# Nanobody replacements against a Parcubacteria peptidoglycan binding-like domain

The target is a peptidoglycan binding-like domain-containing protein from the unclassified Parcubacteria group.

Target sequence: MGESICTDEYLKEYIKYGRKNNPEEVTKLQEFLNNYMGEALPLTGFYGQLTREAVNRFQVRYSDEVLVPWLPYGLQSATTPTGYVYKTTKRWINMLVCSVLNLPIPPLP

Starting nanobody, numbered sequentially along the chain: QVQLQESGGGLVQPGGSLRLSCAASGSISSNYHVGWYRQAPGKQREPVAISFSSGSIDYAEPVKGRFTISRDNAQNKVYLQMNSLKPEDTAVYYCWLVLKSNYRLSWGQGTQVTVSS

Backbone model:
């Protein structure tokens, strides 16, 4: 999966529905979801409904790593995805792309 | 429900060590996530360390390399070994536990750690 050449975070910015997102970052997210989750997203650079639904599936698949840390801050369940590529979700994507980064728990909330 | 009680807090000089304990009551198996969050005065509660039911462990950056979380499933206890303590570690430390079966959250009442000369 390309681990041998990684030296930096794959995603550098947060990606949230309803905000101005960097199209290059959204395209990289869509590529990641296609490659690691078997999604079939068009590489539009736009964070629309299809991409959000794919992020939701990713968050449920990795709920221990990306959702559980939010339970202390009012998340209803570790099976309730947020659809946001925010602190824990971004961290986990970057770790899956480059495990040698060994990223810590981000500052929460 | 699971009830949690922390112990082992106190006053310690910079560079010192403390070991916090968290005793869980109830029927506890290895199917829970458990961890430590802390809250300094005037700040929001923040993660310190999480021990997942899988055996995986994650640490927050400020404590990585200095703190070690461990668990004793036979005694239903969770520990936080805190070495090389700094004044910035001063906070109330809360144990929490999440049952993997239903993701229900339990908190302890907290134990004060004060790092000061």
């Amino acid at each position: 999966m390309g681990e041998s050449i990684c030296t930096d975070e794959y995603l550098k910015e947060y990606i949230k529905y309803g905000r101005k997102n960097n199209p290059e970052e959204v395209t990289k997210l869509q590529e990641f979801l296609n490659n690691y989750m078997g999604e079939a997203l068009p590489l539009t650079g736009f964070y629309g409904q299809l991409t959000r639904e794919a992020v939701n599936r990713f968050q449920v698949r990795y709920s221990d790593e990306v959702l559980v840390p939010w339970l202390p801050y009012g998340l209803q369940s570790a099976t309730t995805p947020t659809g946001y590529v925010y602190k824990t979700t971004k961290r986990w994507i970057n770790m899956l792309v480059c495990s040698v980064l060994n990223l810590p728990i981000p500052p929460l909330p | 429900q699971v009830q949690l009680q922390e112990s082992g807090g106190g006053l310690v000089q910079p560079g010192g060590s403390l070991r916090l304990s968290c005793a869980a009551s109830g029927s506890i198996s290895s199917n829970y996530h458990v961890g430590w969050y802390r809250q300094a005065p005037g700040k929001q509660r923040e993660p310190v360390a999480i021990s997942f039911s899988s055996g995986s462990i994650d640490y927050a950056e400020p404590v990585k390399g200095r703190f070690t979380i461990s668990r004793d499933n036979a005694q239903n206890k969770v520990y936080l070994q805190m070495n090389s303590l700094k004044p910035e570690d001063t906070a109330v430390y809360y144990c929490w536990l999440v049952l993997k079966s239903n993701y229900r959250l339990s908190w302890g009442q907290g134990t004060q750690v004060t790092v000061s000369s």

All structures and outcomes here are computed predictions, and none is a measurement.

## Step 1: Binder position 52

Changing phenylalanine 52 to aspartate is predicted to weaken binding greatly. In the starting design, this CDR2 ring rests against target Asp64, whereas the variant cannot be placed reliably on the target. Losing the ring and bringing a negative charge near another are both plausible causes. The starting design remains the parent sequence.

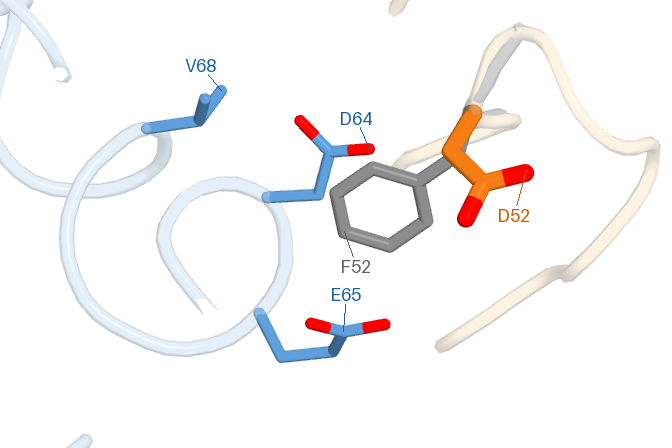
Phenylalanine 52 to aspartate, laid onto the earlier pose near target Asp64, Glu65 and Val68, with the old side chain gray, the new one orange and target residues blue. Here and below, any dashes link polar atoms that lie close in one sampled model; only those that persist from model to model count as bonds in the text.

## Step 2: Binder positions 33 and 59

Once histidine 33 to glutamate and tyrosine 59 to isoleucine are introduced, the nanobody becomes a much weaker binder in the prediction. In the parent sequence, CDR1 His33 hydrogen-bonds to target Asp64 and touches Val68, while CDR2 Tyr59 makes a backbone-to-backbone hydrogen bond with target Ile105. No dependable complex emerges. Glutamate may repel Asp64, but the two effects cannot be separated here.

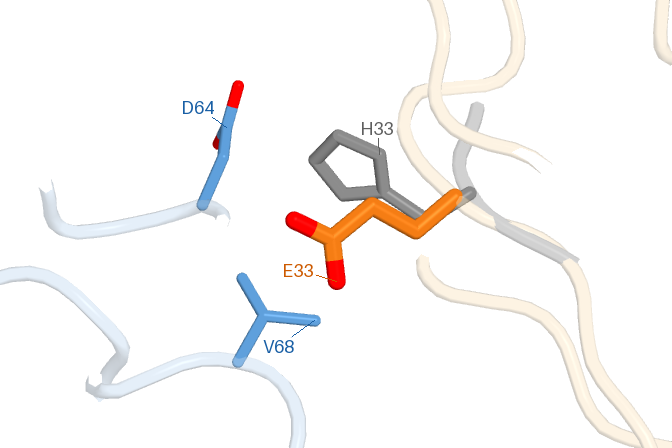
Histidine 33 to glutamate, laid onto the earlier pose beside target Asp64 and Val68.

## Step 3: Binder positions 96 and 103

Computed scoring places tryptophan 96 to methionine with tyrosine 103 to tryptophan far below the parent sequence. Both original CDR3 rings lie against target Val68, and Tyr103 also reaches Leu71 and Ala78. Shrinking one while enlarging the other may spoil their shared fit, although the variant's position is too uncertain to show how.

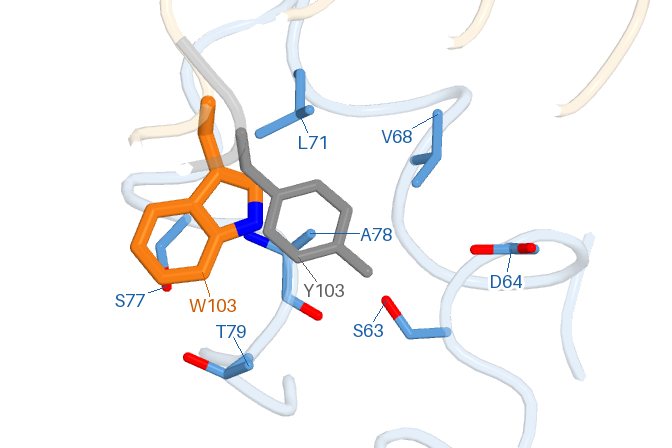
Tyrosine 103 to tryptophan, with target Val68, Leu71 and Ala78 among the residues drawn.

## Step 4: Binder positions 52 and 58

Phenylalanine 52 to arginine, together with aspartate 58 to phenylalanine, sharply weakens predicted binding. The pair removes the ring beside target Asp64 and the CDR2 carboxylate that forms a salt bridge with target Arg91. Arginine could in principle pair with Asp64, yet no convincing arrangement is found. Either replacement could be responsible.

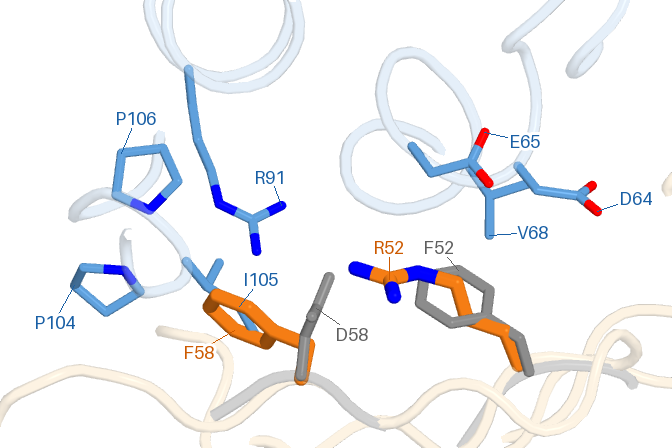
Phenylalanine 52 to arginine and aspartate 58 to phenylalanine, laid onto the earlier pose near target Asp64, Arg91 and Ile105.

## Step 5: Binder positions 31 and 52

With asparagine 31 to leucine and phenylalanine 52 to tyrosine, the nanobody is expected to become a far weaker binder. Asn31 in CDR1 has no lasting contact with the target, and tyrosine only adds a hydroxyl to the ring beside target Asp64. Even so, the model cannot settle on a complex. The hydroxyl may fit poorly, or leucine may disturb CDR1.

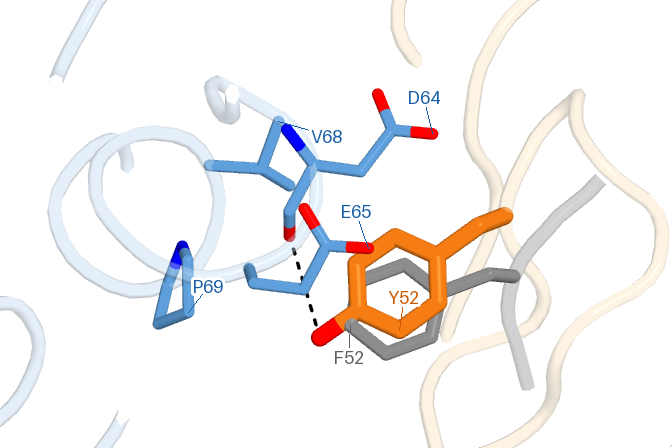
Phenylalanine 52 to tyrosine, near target Asp64, Glu65, Val68 and Pro69.

## Step 6: Binder position 98

Valine 98 to isoleucine scores far below the parent sequence in the prediction. Val98 in CDR3 sits against target Leu71. Isoleucine is similarly hydrophobic and only one carbon larger, but the variant has no trustworthy placement. This suggests little spare room, though the contacts do not establish the cause.

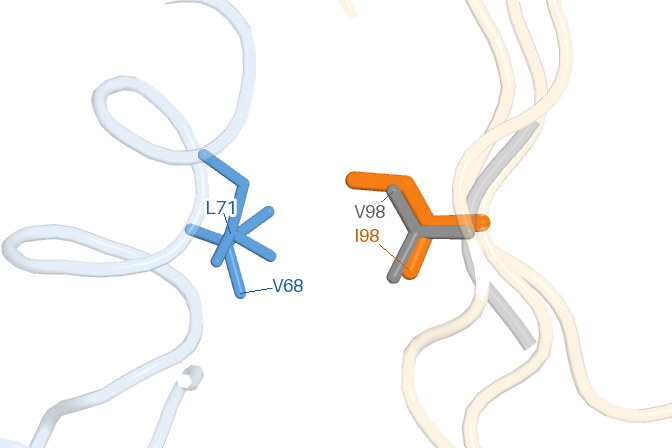
Valine 98 to isoleucine, beside target Val68 and Leu71.

## Step 7: Binder position 103

Changing tyrosine 103 to aspartate improves predicted binding. The tyrosine lies across target Val68, Leu71 and Ala78. Aspartate gives up Val68 and Leu71, sits against Ser77 and Ala78, and hydrogen-bonds to the Ala78 backbone. A short hydrogen-bond acceptor appears to suit this target loop better than a large ring. Asp103 is carried forward into the new parent sequence.

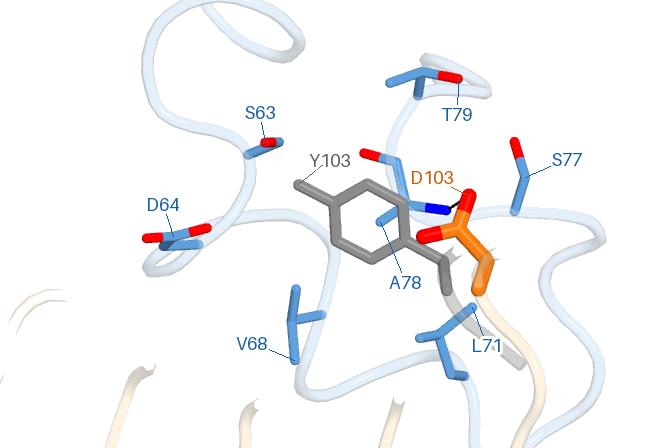
Tyrosine 103 to aspartate, with target Val68, Leu71, Ser77 and Ala78.

## Step 8: Binder position 59

Once tyrosine 59 to isoleucine is introduced alone, the nanobody becomes a weaker predicted binder. The backbone hydrogen bond with target Ile105 survives, so the contacts do not explain the decline. An aromatic side chain may support this stretch of the binder better than a branched one. Tyr59 is kept.

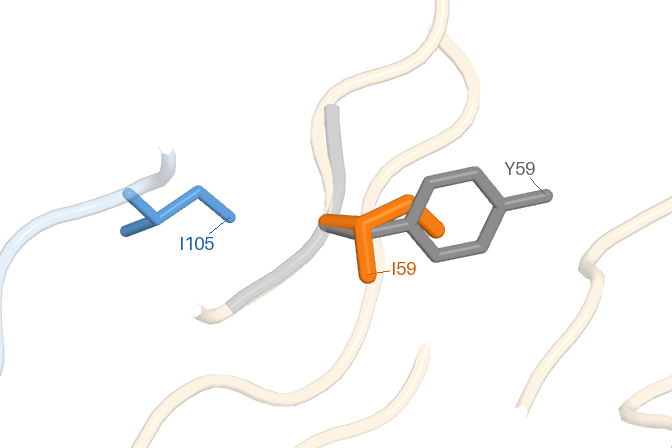
Tyrosine 59 to isoleucine, next to target Ile105.

## Step 9: Binder position 33

Computed scoring places histidine 33 to isoleucine about level with the parent sequence. Isoleucine still touches target Asp64 and Val68 but cannot hydrogen-bond to Asp64. The bond from binder Asp103 to target Ala78 also disappears. Packing thus seems sufficient at position 33, unless better hydrophobic contact is offsetting the lost bonds. With no clear gain, His33 stays.

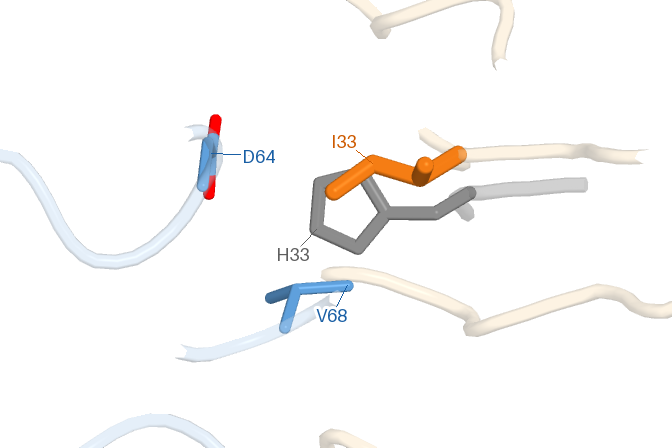
Histidine 33 to isoleucine, against target Asp64 and Val68.

## Step 10: Binder positions 52 and 98

Phenylalanine 52 to methionine, combined with valine 98 to proline, is predicted to weaken binding severely. In the current parent sequence, Phe52 touches target Asp64 and Val68, and Val98 touches Leu71. The variant yields no reliable complex. Methionine lacks the ring's flat face and proline constrains the backbone, so either could disrupt the fit.

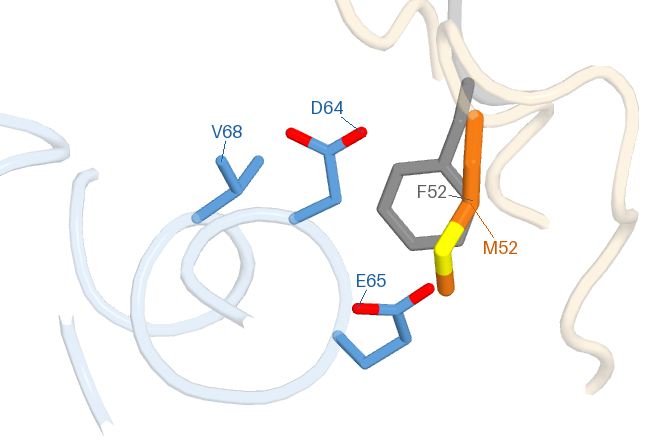
Phenylalanine 52 to methionine, laid onto the earlier pose near target Asp64, Glu65 and Val68.

## Step 11: Binder positions 103 and 105

After aspartate 103 to leucine and leucine 105 to tyrosine, the nanobody becomes a much weaker binder in the model. The original residues supply the hydrogen bond to target Ala78 and a CDR3 contact with target Pro72, respectively. Leucine's side chain cannot make that bond, but with the variant's placement unresolved, the effect of the tyrosine cannot be judged.

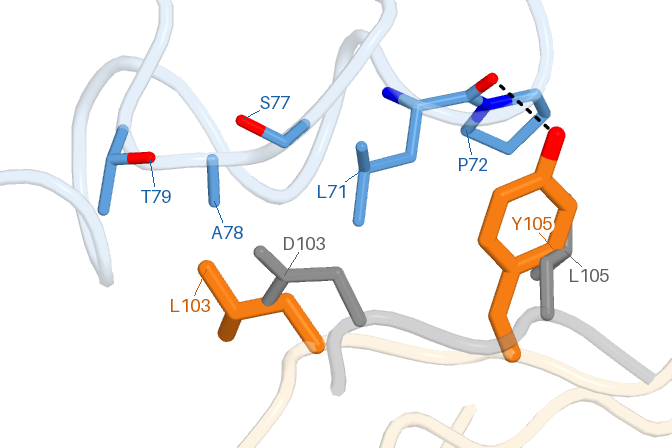
Aspartate 103 to leucine and leucine 105 to tyrosine, near target Leu71, Pro72, Ser77 and Ala78.

## Step 12: Binder positions 103 and 105

Aspartate 103 to leucine with leucine 105 to methionine ranks below the parent sequence in the prediction. Leu103 still touches target Ala78 but loses the hydrogen bond and the Ser77 contact. Met105 keeps target Pro72 and adds Leu71. The extra hydrophobic contact apparently fails to make up for the polar one.

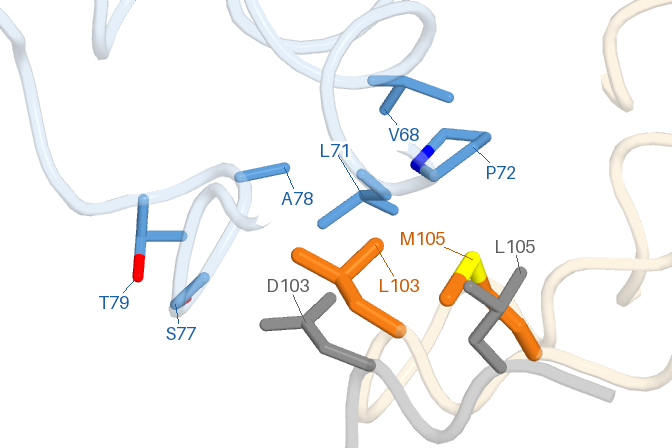
Aspartate 103 to leucine and leucine 105 to methionine, with target Leu71, Pro72, Ser77 and Ala78.

## Step 13: Binder positions 100 and 103

Lysine 100 to histidine, together with aspartate 103 to histidine, greatly weakens predicted binding. Lys100 in CDR3 only grazes target Asp64 in this parent sequence, and His100 makes no persistent contact. His103 touches target Ala78 but loses Ser77 and the backbone hydrogen bond. That loss probably contributes, as may removing a positive charge near Asp64.

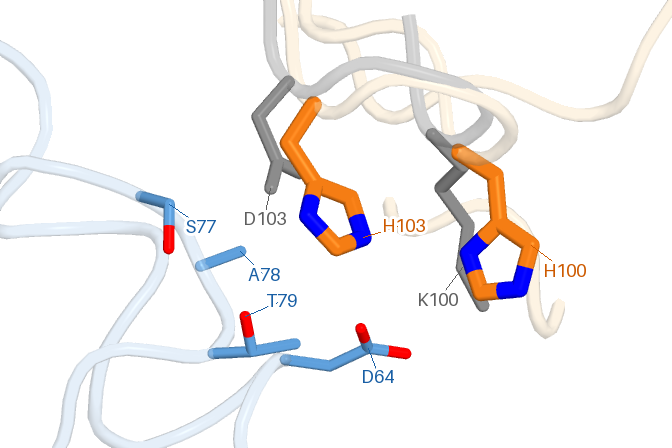
Aspartate 103 to histidine and lysine 100 to histidine, near target Asp64, Ser77 and Ala78.

## Step 14: Binder positions 99 and 103

Once leucine 99 to proline and aspartate 103 to tyrosine are introduced, the nanobody is expected to be a far weaker binder. Neither residue at 99 holds a contact with the target, and the restored Tyr103 touches only target Ala78, without the hydrogen bond. Undoing step 7 likely explains part of the drop, and proline may also distort CDR3.

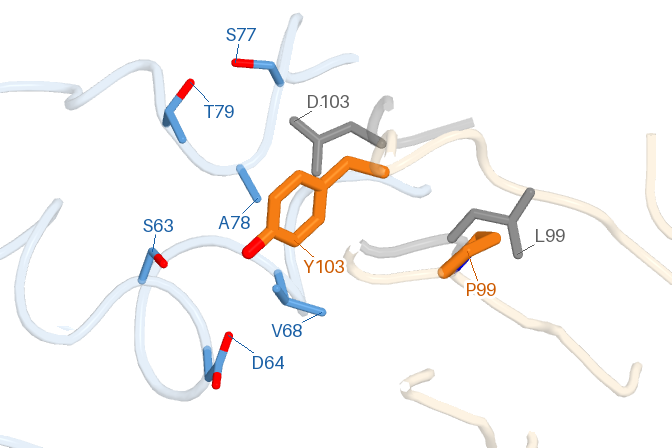
Aspartate 103 to tyrosine and leucine 99 to proline, with target Val68, Ser77 and Ala78.

## Step 15: Binder positions 59 and 105

Computed scoring places tyrosine 59 to phenylalanine with leucine 105 to tyrosine above the parent sequence. Phe59 keeps an aromatic ring and the backbone bond with target Ile105. Binder Tyr105 retains the contact with target Pro72, extends to Leu71 and hydrogen-bonds to the Leu71 backbone.

The new contacts point toward Tyr105, although neither replacement is tested alone. Its presence here also suggests that Leu103, or that particular combination, is the difficulty in step 11. Phe59 and Tyr105 join Asp103 in the parent sequence.

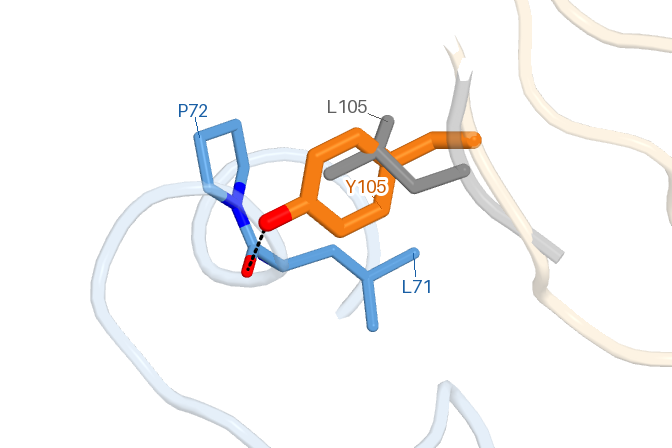
Leucine 105 to tyrosine, beside target Leu71 and Pro72.

## Step 16: Binder position 96

Changing tryptophan 96 to methionine is predicted to weaken binding greatly. Trp96 now spans target Val68 and Pro72, while methionine reaches only Pro72. Binder Asp103 also loses its bond to target Ala78, and binder Tyr105 loses Pro72. The broad indole ring seems both to cover the hydrophobic patch and to hold the rest of CDR3 in place.

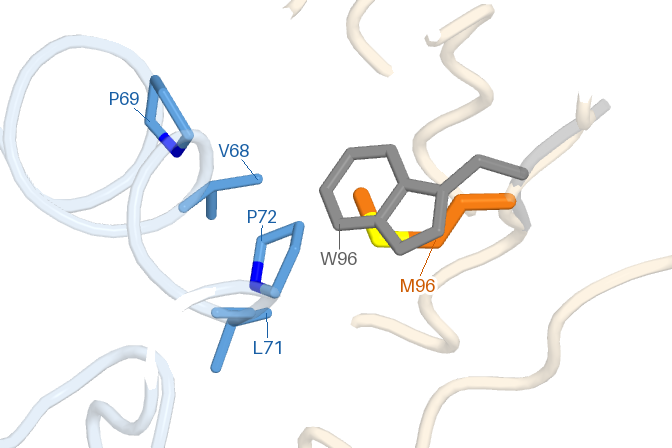
Tryptophan 96 to methionine, with target Val68, Pro69, Leu71 and Pro72.

## Step 17: Binder positions 33 and 96

With histidine 33 to lysine and tryptophan 96 to tyrosine, the nanobody becomes a much weaker predicted binder. Both original residues touch target Val68, and His33 also hydrogen-bonds to Asp64. Although lysine complements that acid and tyrosine remains aromatic, no credible complex forms. Step 16 makes the missing tryptophan a likely contributor, without excluding the lysine.

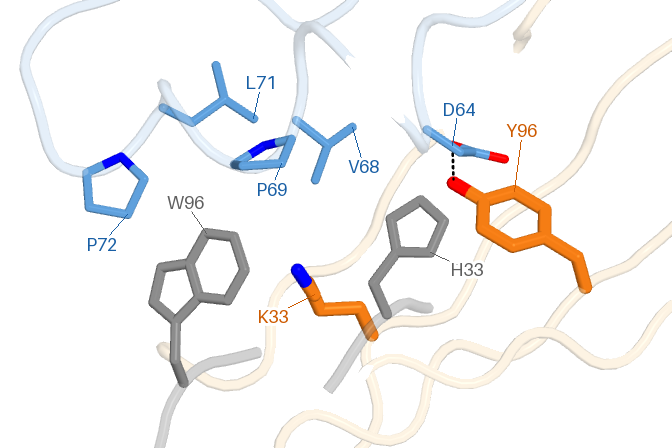
Histidine 33 to lysine and tryptophan 96 to tyrosine, near target Asp64, Val68 and Pro72.

## Step 18: Binder positions 50 and 58

Isoleucine 50 to tyrosine with aspartate 58 to isoleucine scores above the parent sequence in the prediction. Tyr50 in CDR2 keeps the contacts with target Pro69 and Ile105. Ile58 trades the salt bridge to target Arg91 for packing against that residue and still touches Ile105.

Elsewhere, binder Phe52 gains contacts with target Glu65, Val68 and Pro69. Binder His33 loses its hydrogen bond to Asp64, and framework Tyr37 loses its bond to the Pro69 backbone and its contact with Pro72. Closer CDR2 packing appears to outweigh these losses, though the credit belongs to the pair. Both replacements are kept.

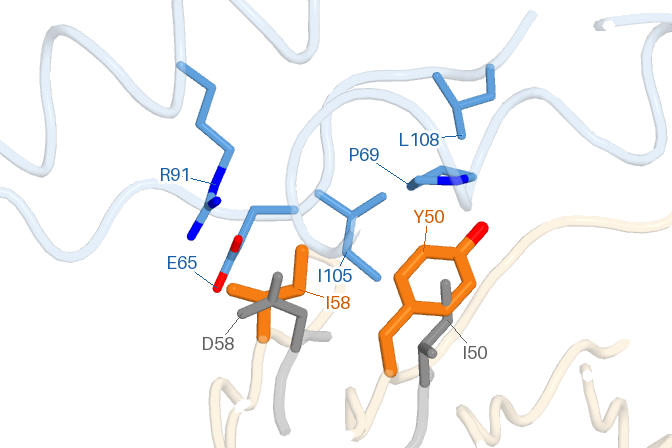
Aspartate 58 to isoleucine and isoleucine 50 to tyrosine, with target Pro69, Arg91 and Ile105.

## The resulting design

The best design overall comes from step 18 and carries Tyr50, Ile58, Phe59, Asp103 and Tyr105. It ranks far above the starting nanobody in the predictions, and its modelled interface is confident.

Final sequence: QVQLQESGGGLVQPGGSLRLSCAASGSISSNYHVGWYRQAPGKQREPVAYSFSSGSIIFAEPVKGRFTISRDNAQNKVYLQMNSLKPEDTAVYYCWLVLKSNDRYSWGQGTQVTVSS

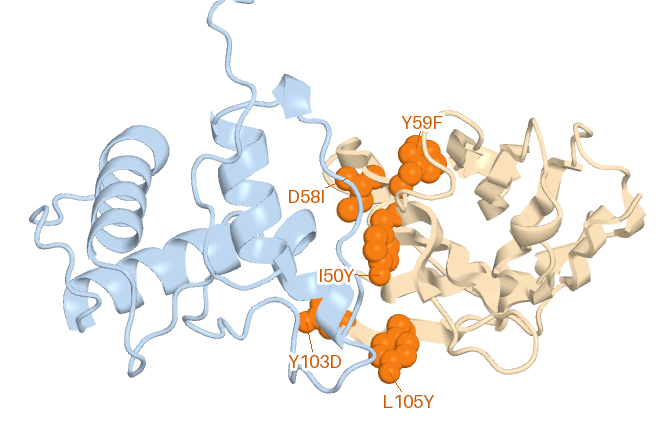
The whole final complex, with the target pale blue, the binder pale orange and the side chains that differ from the start as orange spheres.

## What this target wants from a binder

The predictions favor close hydrophobic packing over target Val68, Pro69, Leu71 and Pro72. Binder Trp96 and Val98 each resist even a chemically modest replacement, and every variant lacking Phe52 fares far worse. Tyrosine at 105 extends this coverage, although its hydrogen bond to Leu71 is absent from the final model.

Around the packed core, the models favor well-placed polar groups. Binder Asp103 bonds to the target Ala78 backbone, and every variant with a bulkier residue there ranks below its aspartate counterpart. In the final complex, binder Ser53 and Ser54 hydrogen-bond to target Asp64, Ser54 also bonds to Glu65, and Lys100 forms a salt bridge with Asp64. Position 33 accepts either histidine or isoleucine.

Near target Ile105, the favored arrangement combines Tyr50 and Ile58 with an aromatic residue at 59, whose backbone pairs with the target's. The salt bridge to target Arg91 is dispensable in that combination.

The predictions argue against shrinking Trp96, enlarging Val98, placing a branched side chain at 59, or putting an acid at 52 beside target Asp64. Charged residues at 33 and prolines at 98 or 99 also warrant caution, though they appear only in paired replacements.